Engineer: The target is an antibiotic biosynthesis monooxygenase from Desulfovibrio: MTSHVRVTAVLIALPGKSDAVKAAIETVVPHTRKEEGCIQYDPHRCTTDSNKFLFFEEWVSQDHLDAHLHQPHLLAFREKVSGLLAHAPEVLVWKPL

The starting nanobody, numbered sequentially along its chain, is: QVQLQESGGGLVQPGGSLRLSCAASGSISSNYAMGWYRQTPGNQRELVATISSGGRTYYADSLKGRFTISRENAENTVYLQMNSLKPEDTAIYYCKYTPLRYLSLKDDYWGQGTQVTVSS

A model of the two together, with the target as the first chain:
């Protein structure tokens, strides 16, 4: 059984910055979905807190996730959201039961 | 806290070569990227090349294989070998350190910049 890497990441925008965070997310998603080993890369906006965003991700392997973290489009995303978030994102890695 | 020490820039004739170096010290992550960006007056910094602690590399498409990024195994030092330099390569070259943790946004560090000038 192949052990895929499953990630959730929660981003919370500073007051007044959520539309900028959303736009940065919209820019990075199509590039990420074309990466080798990207099975799922889905951003969401919380229905009860418009400043809160969730990525649900699935990657074929840890090596694919590591490559994702080094991609120029993700590095650009990090620069674009710098200063727009209330705190460091909450990132958790999961395995199926 | 990461400190970057850059060197290797200067003036060179078209067709010449230069090697830039950047050494990182301080609280270095086990998984990181280091690389080079360049900037001309009035423009944003643009990616030249980047290499991860695991050895994975990326290059800007416009370089056509003229530049090679490498890292030294025993130290947190990266090199940019620039061959066949052209006047359009004239820019300030900045070293950048990025920890490769998902969305670790406040731990990126930039060098002070190194001028590269290719005379026409």
């Amino acid at each position: 059984m192949t052990s895929h890497v499953r990630v959730t990441a929660v981003l919370i925008a500073l007051p007044g910055k959520s539309d900028a965070v959303k736009a940065a997310i919209e820019t990075v998603v199509p590039h990420t979905r074309k990466e080798e080993g990207c099975i799922q890369y889905d951003p969401h906006r919380c229905t009860t807190d418009s400043n809160k965003f969730l990525f649900f991700e699935e990657w074929v392997s840890q090596d694919h996730l590591d490559a994702h973290l080094h991609q120029p489009h993700l590095l650009a995303f990090r620069e674009k959201v710098s200063g727009l978030l209330a705190h460091a994102p909450e990132v958790l890695v999961w395995k199926p039961l | 806290q990461v400190q970057l020490q850059e060197s290797g820039g200067g003036l060179v004739q078209p067709g010449g070569s230069l090697r830039l170096s950047c050494a990182a010290s301080g609280s270095i992550s086990s998984n990181y990227a280091m690389g080079w960006y360049r900037q001309t007056p009035g423009n944003q910094r643009e990616l030249v090349a980047t290499i991860s602690s695991g050895g994975r590399t990326y290059y800007a498409d416009s370089l056509k294989g003229r530049f090679t990024i490498s890292r030294e195994n025993a130290e947190n030092t990266v090199y940019l070998q620039m061959n066949s330099l052209k006047p359009e390569d004239t820019a300030i070259y900045y070293c950048k350190y990025t920890p490769l943790r998902y969305l670790s946004l406040k731990d990126d560090y930039w060098g002070q910049g190194t001028q590269v000038t290719v005379s026409s």

Analyst: Every structure and binding effect discussed here is computed rather than measured.

Engineer: What happens with binder Ser52 to Arg and Leu100 to Phe? Both original residues rest on target His70, and the leucine also meets Leu69.

Analyst: The mutant scores below the starting design, which remains the parent. It has no reliable modelled pose, so crowding near target His70 is only a guess.

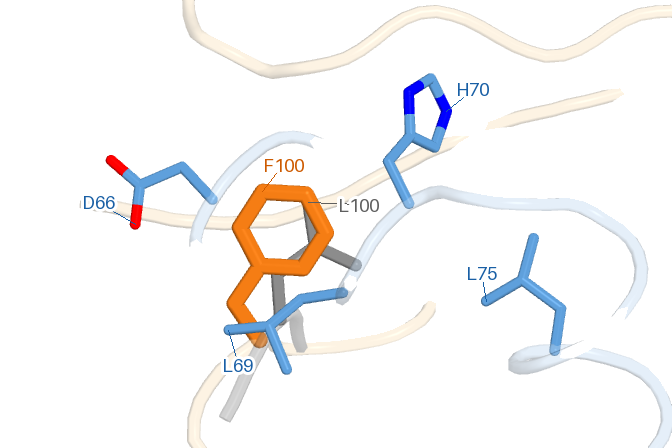
Binder Leu100 to Phe is overlaid on the parent's pose near target Asp66, Leu69, His70 and Leu75, with the old side chain gray, the new orange and target residues blue. Only one of the repeated predictions is pictured each time, with dashes for its possible hydrogen bonds; the text counts only contacts that most of the models share.

Engineer: What about Thr50 to Ala, Pro99 to Asp and Leu103 to Arg in the binder?

Analyst: Thr50 hydrogen-bonds to target His70, Pro99 grazes target Arg78, and Leu103 lies against target Leu11, Phe77 and Pro89. The combination is expected to hurt. No dependable pose emerges, though arginine plausibly suits that nonpolar patch poorly.

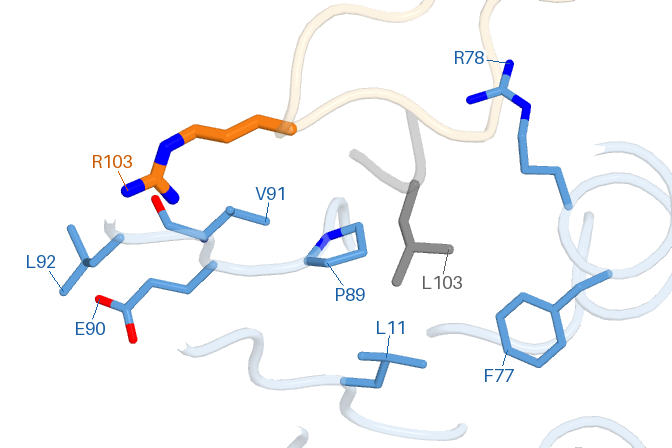
Binder Leu103 to Arg is overlaid on the parent's pose near target Leu11, Phe77 and Pro89.

Engineer: And Gly54 to Lys in CDR2, where glycine has no lasting target contact?

Analyst: The modelled interface improves, and this mutant becomes the parent. Lys54 forms a salt bridge with target Asp66, so complementary charge probably explains the gain.

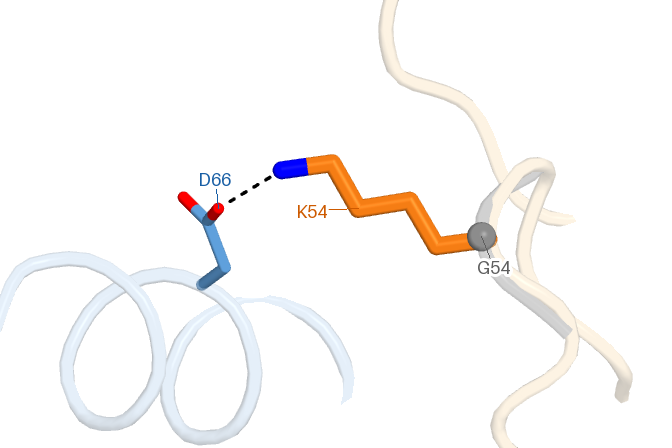
Binder Gly54 to Lys appears beside target Asp66.

Engineer: Thr98 in CDR3 just brushes target Leu75 and Arg78. How does Thr98 to Ser fare?

Analyst: It scores far below the parent and cannot be placed reliably. Those faint contacts do not explain why losing a methyl group costs so much.

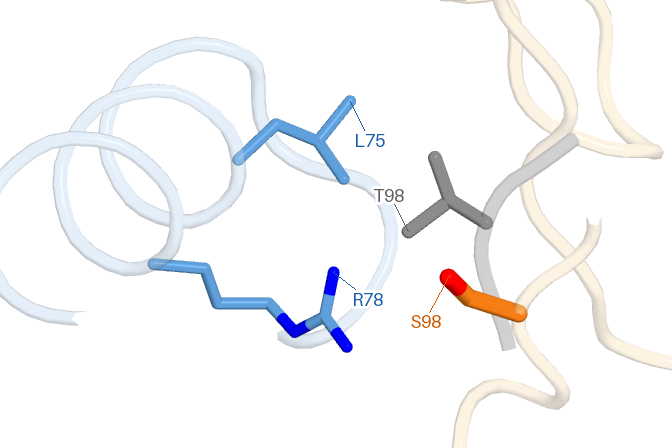
Binder Thr98 to Ser is shown with target Leu75 and Arg78.

Engineer: What about binder Ser52 to Thr, against target His70, with Thr98 to Ile, beside target Leu75 and Arg78?

Analyst: The pair underperforms in silico. Both new side chains only skim those neighbors. Binder Leu100 gains contact with target Asp66, but binder Tyr58 loses its packing on target His70 and hydrogen bond to Gln71, and binder Leu105 leaves target Leu85. Branching at position 52 may unsettle CDR2.

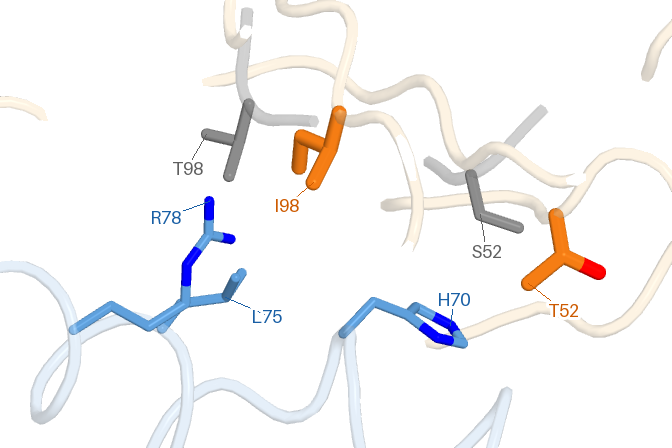
Binder Thr98 to Ile and Ser52 to Thr appear with target His70, Leu75 and Arg78.

Engineer: Suppose Thr98 to Ile comes with Ser52 to Gly and Tyr58 to Phe. That CDR2 tyrosine covers target His70, Gln71 and Pro72, hydrogen-bonding to Gln71.

Analyst: This mutant scores far above the parent and replaces it. Phe58 keeps that packing and adds target Ala67, while Ile98 settles against target Leu75. Gly52 hardly meets target His70, but binder Thr50 gains a hydrogen bond to that histidine's backbone. A closer fit may outweigh binder Lys96 approaching the like-charged target Arg78 and binder Leu105 leaving target Leu85. No substitution can be credited alone.

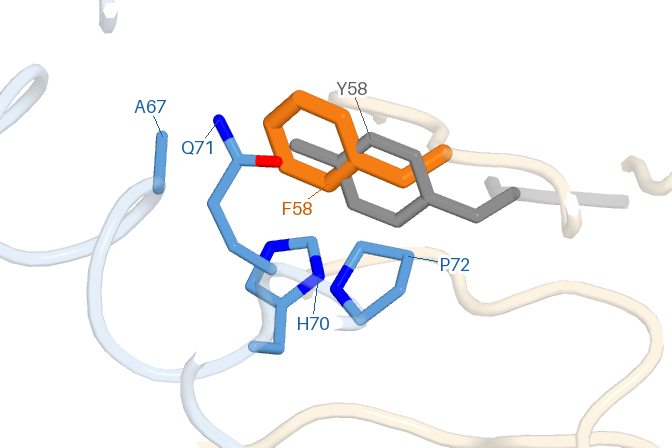
Binder Tyr58 to Phe is shown with target Ala67, His70, Gln71 and Pro72.

Engineer: How about Ile98 to Tyr and Leu103 to Gln in CDR3?

Analyst: Ile98 rests on target Leu75, and Leu103 now sits among target Leu11, Leu74, Phe77, Arg78 and Pro89. The change is predicted to be deleterious. Tyr98 reaches target His70 and Leu75, but Gln103 merely grazes target Ala88. Binder Tyr102 loses target Ala9 and Glu57, and binder Lys96 its salt bridge to target Glu79. A polar amide probably replaces leucine poorly here.

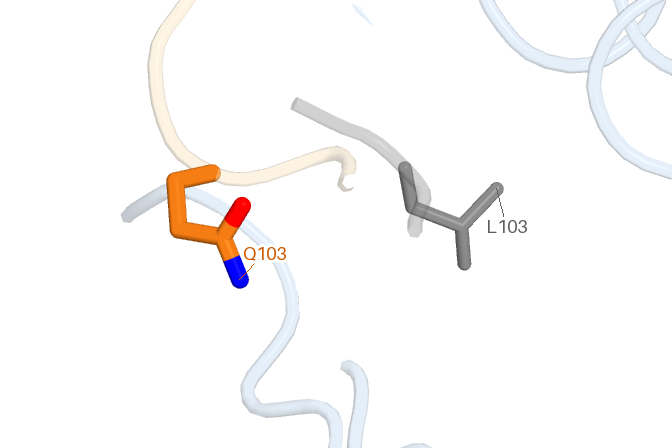
Binder Leu103 to Gln is shown with the parent overlaid on the new pose and no target residue close enough to draw.

Engineer: And binder Ala33 to Leu, Arg56 to Lys and Leu105 to Glu?

Analyst: Ala33 in CDR1 touches target His70, Arg56 pairs with target Glu36 and rests on Ala67, and Leu105 meets target Arg78, Glu79 and Ser82. The modelled interface deteriorates sharply. Leu33 adds target Leu75, Lys56 has no stable partner, and Glu105 retains only target Arg78. Binder Thr50 loses its hydrogen bonds to target His70, and binder Lys54 its salt bridge, by now with target Asp63. Bulk at position 33 may disturb the fit around the histidine.

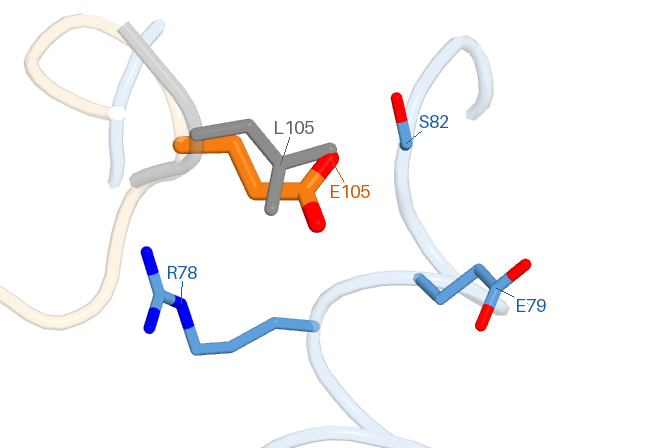
Binder Leu105 to Glu appears with target Arg78, Glu79 and Ser82.

Engineer: What if that same binder leucine changes as Leu105 to Gly, alongside Pro99 to Ala, a position now without steady contact?

Analyst: The pair is expected to help, and both are carried forward. Ala99 stays off the target, and Gly105 only brushes target Arg78. Binder Lys96 loses target Glu79, and binder Ile98 its packing on target Leu75. The contacts do not explain the gain, though CDR3 may be less strained.

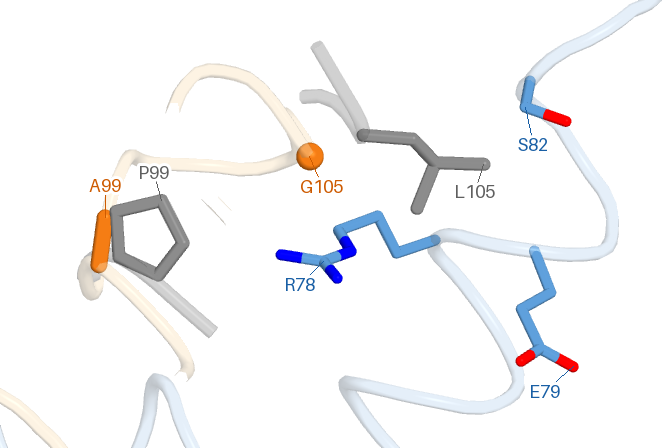
Binder Leu105 to Gly and Pro99 to Ala are shown with target Arg78, Glu79 and Ser82.

Engineer: What does Arg56 to Thr do in CDR2, given arginine's contacts with target Glu36 and Ala67?

Analyst: It is predicted to be neutral, so the parent stays. Thr56 leans on target His70 instead, suggesting that the salt bridge is dispensable.

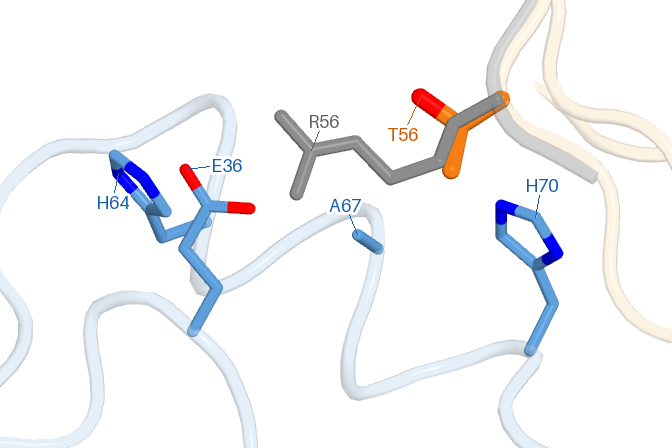
Binder Arg56 to Thr appears with target Glu36, His64, Ala67 and His70.

Engineer: How about binder Tyr59 to Arg, Ser104 to Asp and Asp108 to Tyr?

Analyst: Tyr59 skims target Pro72, while Ser104 and Asp108 hold target Arg78 through a backbone hydrogen bond and a salt bridge, respectively. The mutant greatly underperforms in silico. Arg59 has no steady partner, Asp104 grazes target Ala88, and Tyr108 lies on target Leu75 and Arg78, hydrogen-bonding to the latter. Binder Ile98 regains target Leu75, but binder Tyr102 and Leu103 lose target Ala9 and Leu11. Losing the original hold on the arginine may shift CDR3.

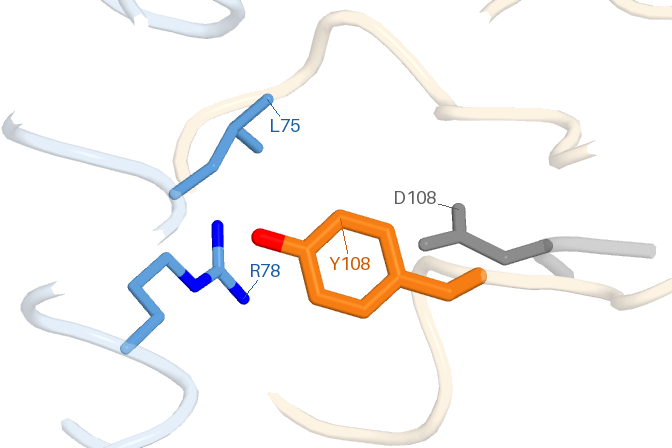
Binder Asp108 to Tyr is shown with target Leu75 and Arg78.

Engineer: And binder Gly52 to Tyr, where glycine scarcely reaches target His70?

Analyst: It is expected to hurt badly. Tyr52 contacts target Asp66 and His70 and hydrogen-bonds to the aspartate, while binder Lys54 loses its packing on target Asp63. Despite the added contacts, this spot seems to favor minimal bulk, consistent with the earlier arginine, threonine and glycine mutants.

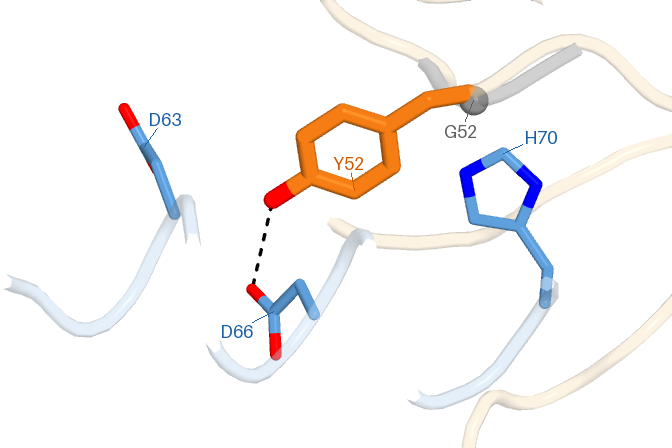
Binder Gly52 to Tyr appears with target Asp63, Asp66 and His70.

Engineer: Leu100 in CDR3 sits on target Leu69 and His70. What about Leu100 to Lys?

Analyst: That scores far below the parent. Lys100 keeps both contacts and hydrogen-bonds to the backbone of target Asp66, while binder Leu103 loses target Arg78. The bond probably cannot repay the cost of partly burying a charge.

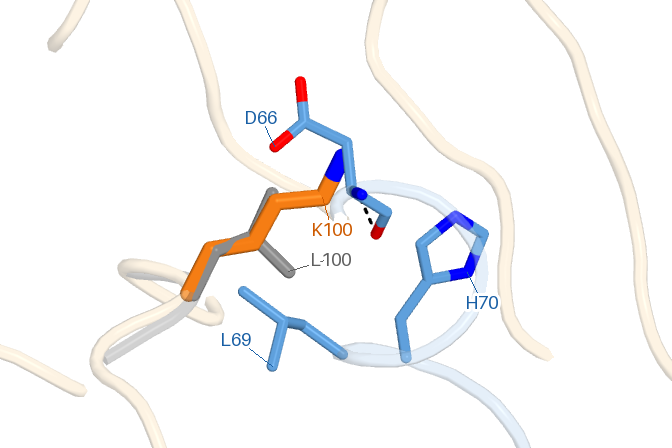
Binder Leu100 to Lys is shown with target Asp66, Leu69 and His70.

Engineer: How do Arg101 to Ser and Gly105 to Asp fare? Both CDR3 positions lightly touch target Arg78.

Analyst: The modelled interface deteriorates. Both light contacts persist, framework Leu47 gains target Leu75, and binder Leu103 loses target Arg78. These shifts offer no clear cause.

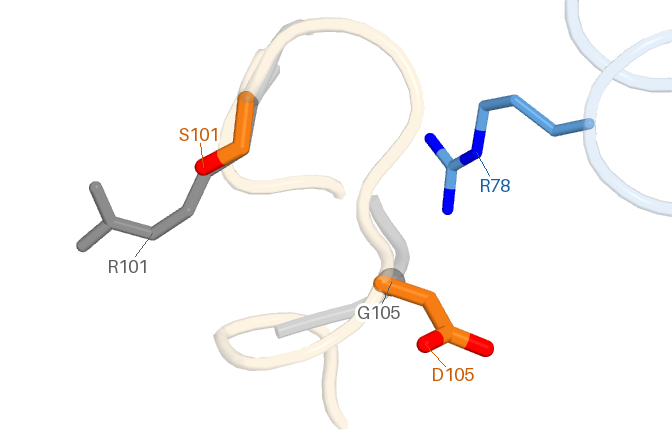
Binder Arg101 to Ser and Gly105 to Asp appear beside target Arg78.

Engineer: What about Tyr102 to Leu in CDR3? The tyrosine nestles among target Ala9, Glu57, Leu69 and Val91, hydrogen-bonding to Glu57.

Analyst: It is predicted to be deleterious. Leu102 keeps only target Leu69 and Val91, and binder Leu103 loses target Leu74 and Arg78. This pocket likely rewards tyrosine's reach and hydroxyl.

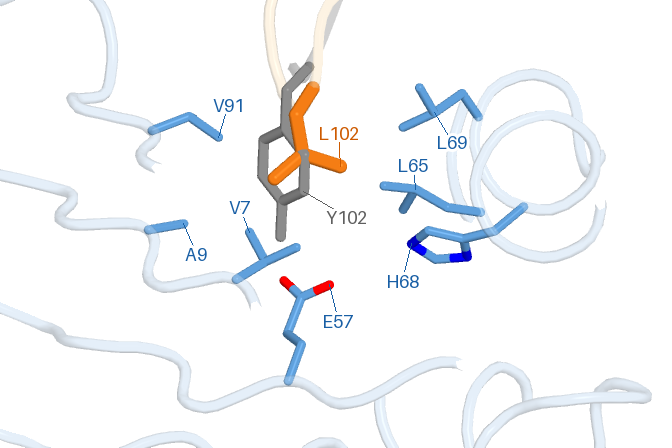
Binder Tyr102 to Leu is shown with target Ala9, Glu57, Leu69 and Val91.

Engineer: And binder Arg56 to Tyr, again replacing the partner of target Glu36 and Ala67?

Analyst: It scores about level with the parent, which is retained. Tyr56 keeps target Ala67 without the salt bridge, and binder Lys54 loses its packing on target Asp63. Position 56 again looks tolerant.

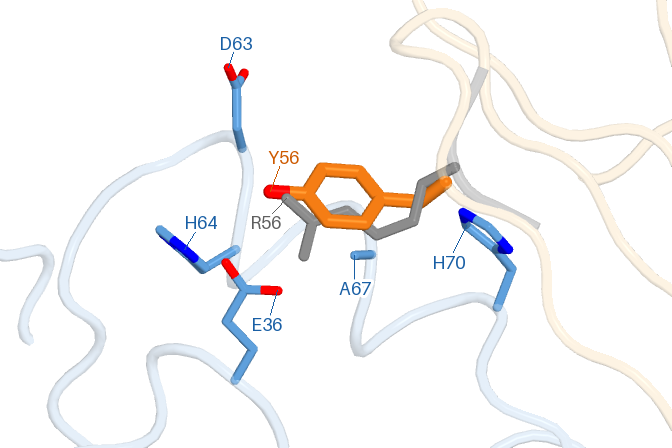
Binder Arg56 to Tyr appears with target Glu36, Asp63 and Ala67.

Engineer: What about binder Phe58 to Tyr with Gly105 to Pro?

Analyst: Phe58 covers target Ala67, His70, Gln71 and Pro72, and Gly105 brushes target Arg78. The pair is predicted to be strongly deleterious. Those contacts remain and Tyr58 hydrogen-bonds to target Gln71, but binder Leu103 loses target Leu74 and Arg78. Proline may constrain CDR3 unfavorably, although the restored hydroxyl could also contribute.

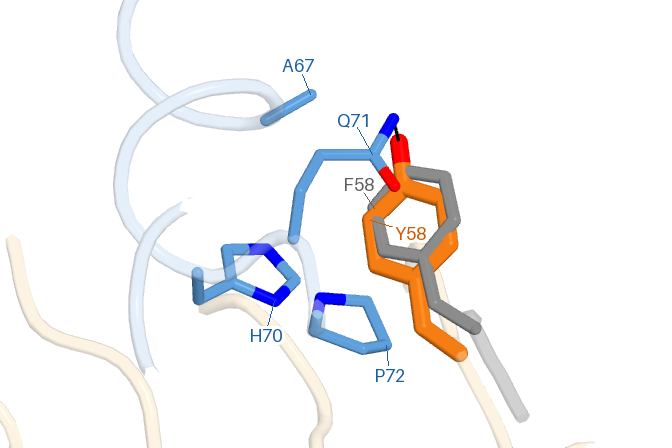
Binder Phe58 to Tyr is shown with target Ala67, His70, Gln71 and Pro72.

Engineer: And binder Tyr59 to Asp, Tyr102 to Val and Leu103 to Tyr?

Analyst: Tyr59 skims target Pro72, Tyr102 fills the pocket at target Glu57, and Leu103 covers the patch around target Phe77. The mutant scores far below the parent. Asp59 still skims the proline, Val102 only grazes target Arg78, and Tyr103 lies on target Pro89 and Val91. Binder Arg101 gains a salt bridge to target Asp66, but binder Ser104 loses its bond to target Arg78. Reversing the large and small side chains probably spoils the fit.

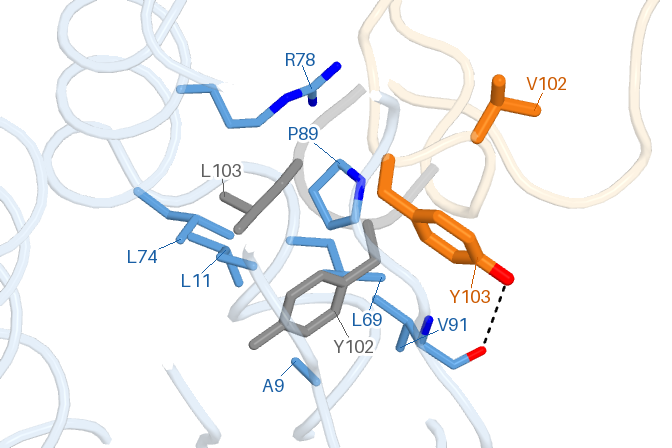
Binder Leu103 to Tyr and Tyr102 to Val appear with target Ala9, Leu11, Arg78, Pro89 and Val91.

Engineer: Which design comes out best overall?

Analyst: The one carrying Ser52 to Gly, Gly54 to Lys, Tyr58 to Phe, Thr98 to Ile, Pro99 to Ala and Leu105 to Gly. It scores far above the start, with a confidently predicted interface: QVQLQESGGGLVQPGGSLRLSCAASGSISSNYAMGWYRQTPGNQRELVATIGSKGRTFYADSLKGRFTISRENAENTVYLQMNSLKPEDTAIYYCKYIALRYLSGKDDYWGQGTQVTVSS

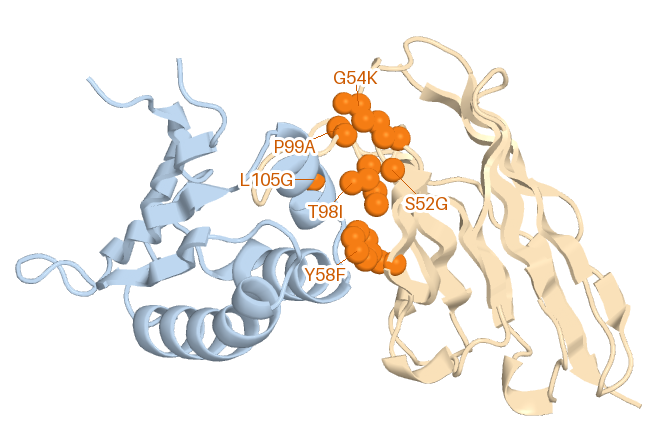
The whole complex shows the target in pale blue and the binder in pale orange, with side chains that differ from the start as orange spheres.

Engineer: What does this target want from a binder?

Analyst: In CDR3, the predictions favor Tyr102 reaching target Glu57, nonpolar Leu100 on target Leu69 and His70, and Leu103 in the patch around target Leu11 and Phe77. They also favor keeping the backbone bond at binder position 104 and the acidic Asp108 on target Arg78.

Around target His70, the preferred binder combines small residues at 33 and 52, hydrogen-bonding Thr50 and Phe58, with a positive Lys54 near target Asp63 and Asp66. Binder position 56 tolerates variety. The gains from Gly52, Phe58, Ile98, Ala99 and Gly105 are seen only in combinations.

In the binder, the predictions disfavor bulk at 52, serine at 98, lysine at 100 and shorter aliphatic residues at 102, and, less directly, polar residues at 103. An added hydrogen bond is not expected to help if it comes at the expense of the existing fit.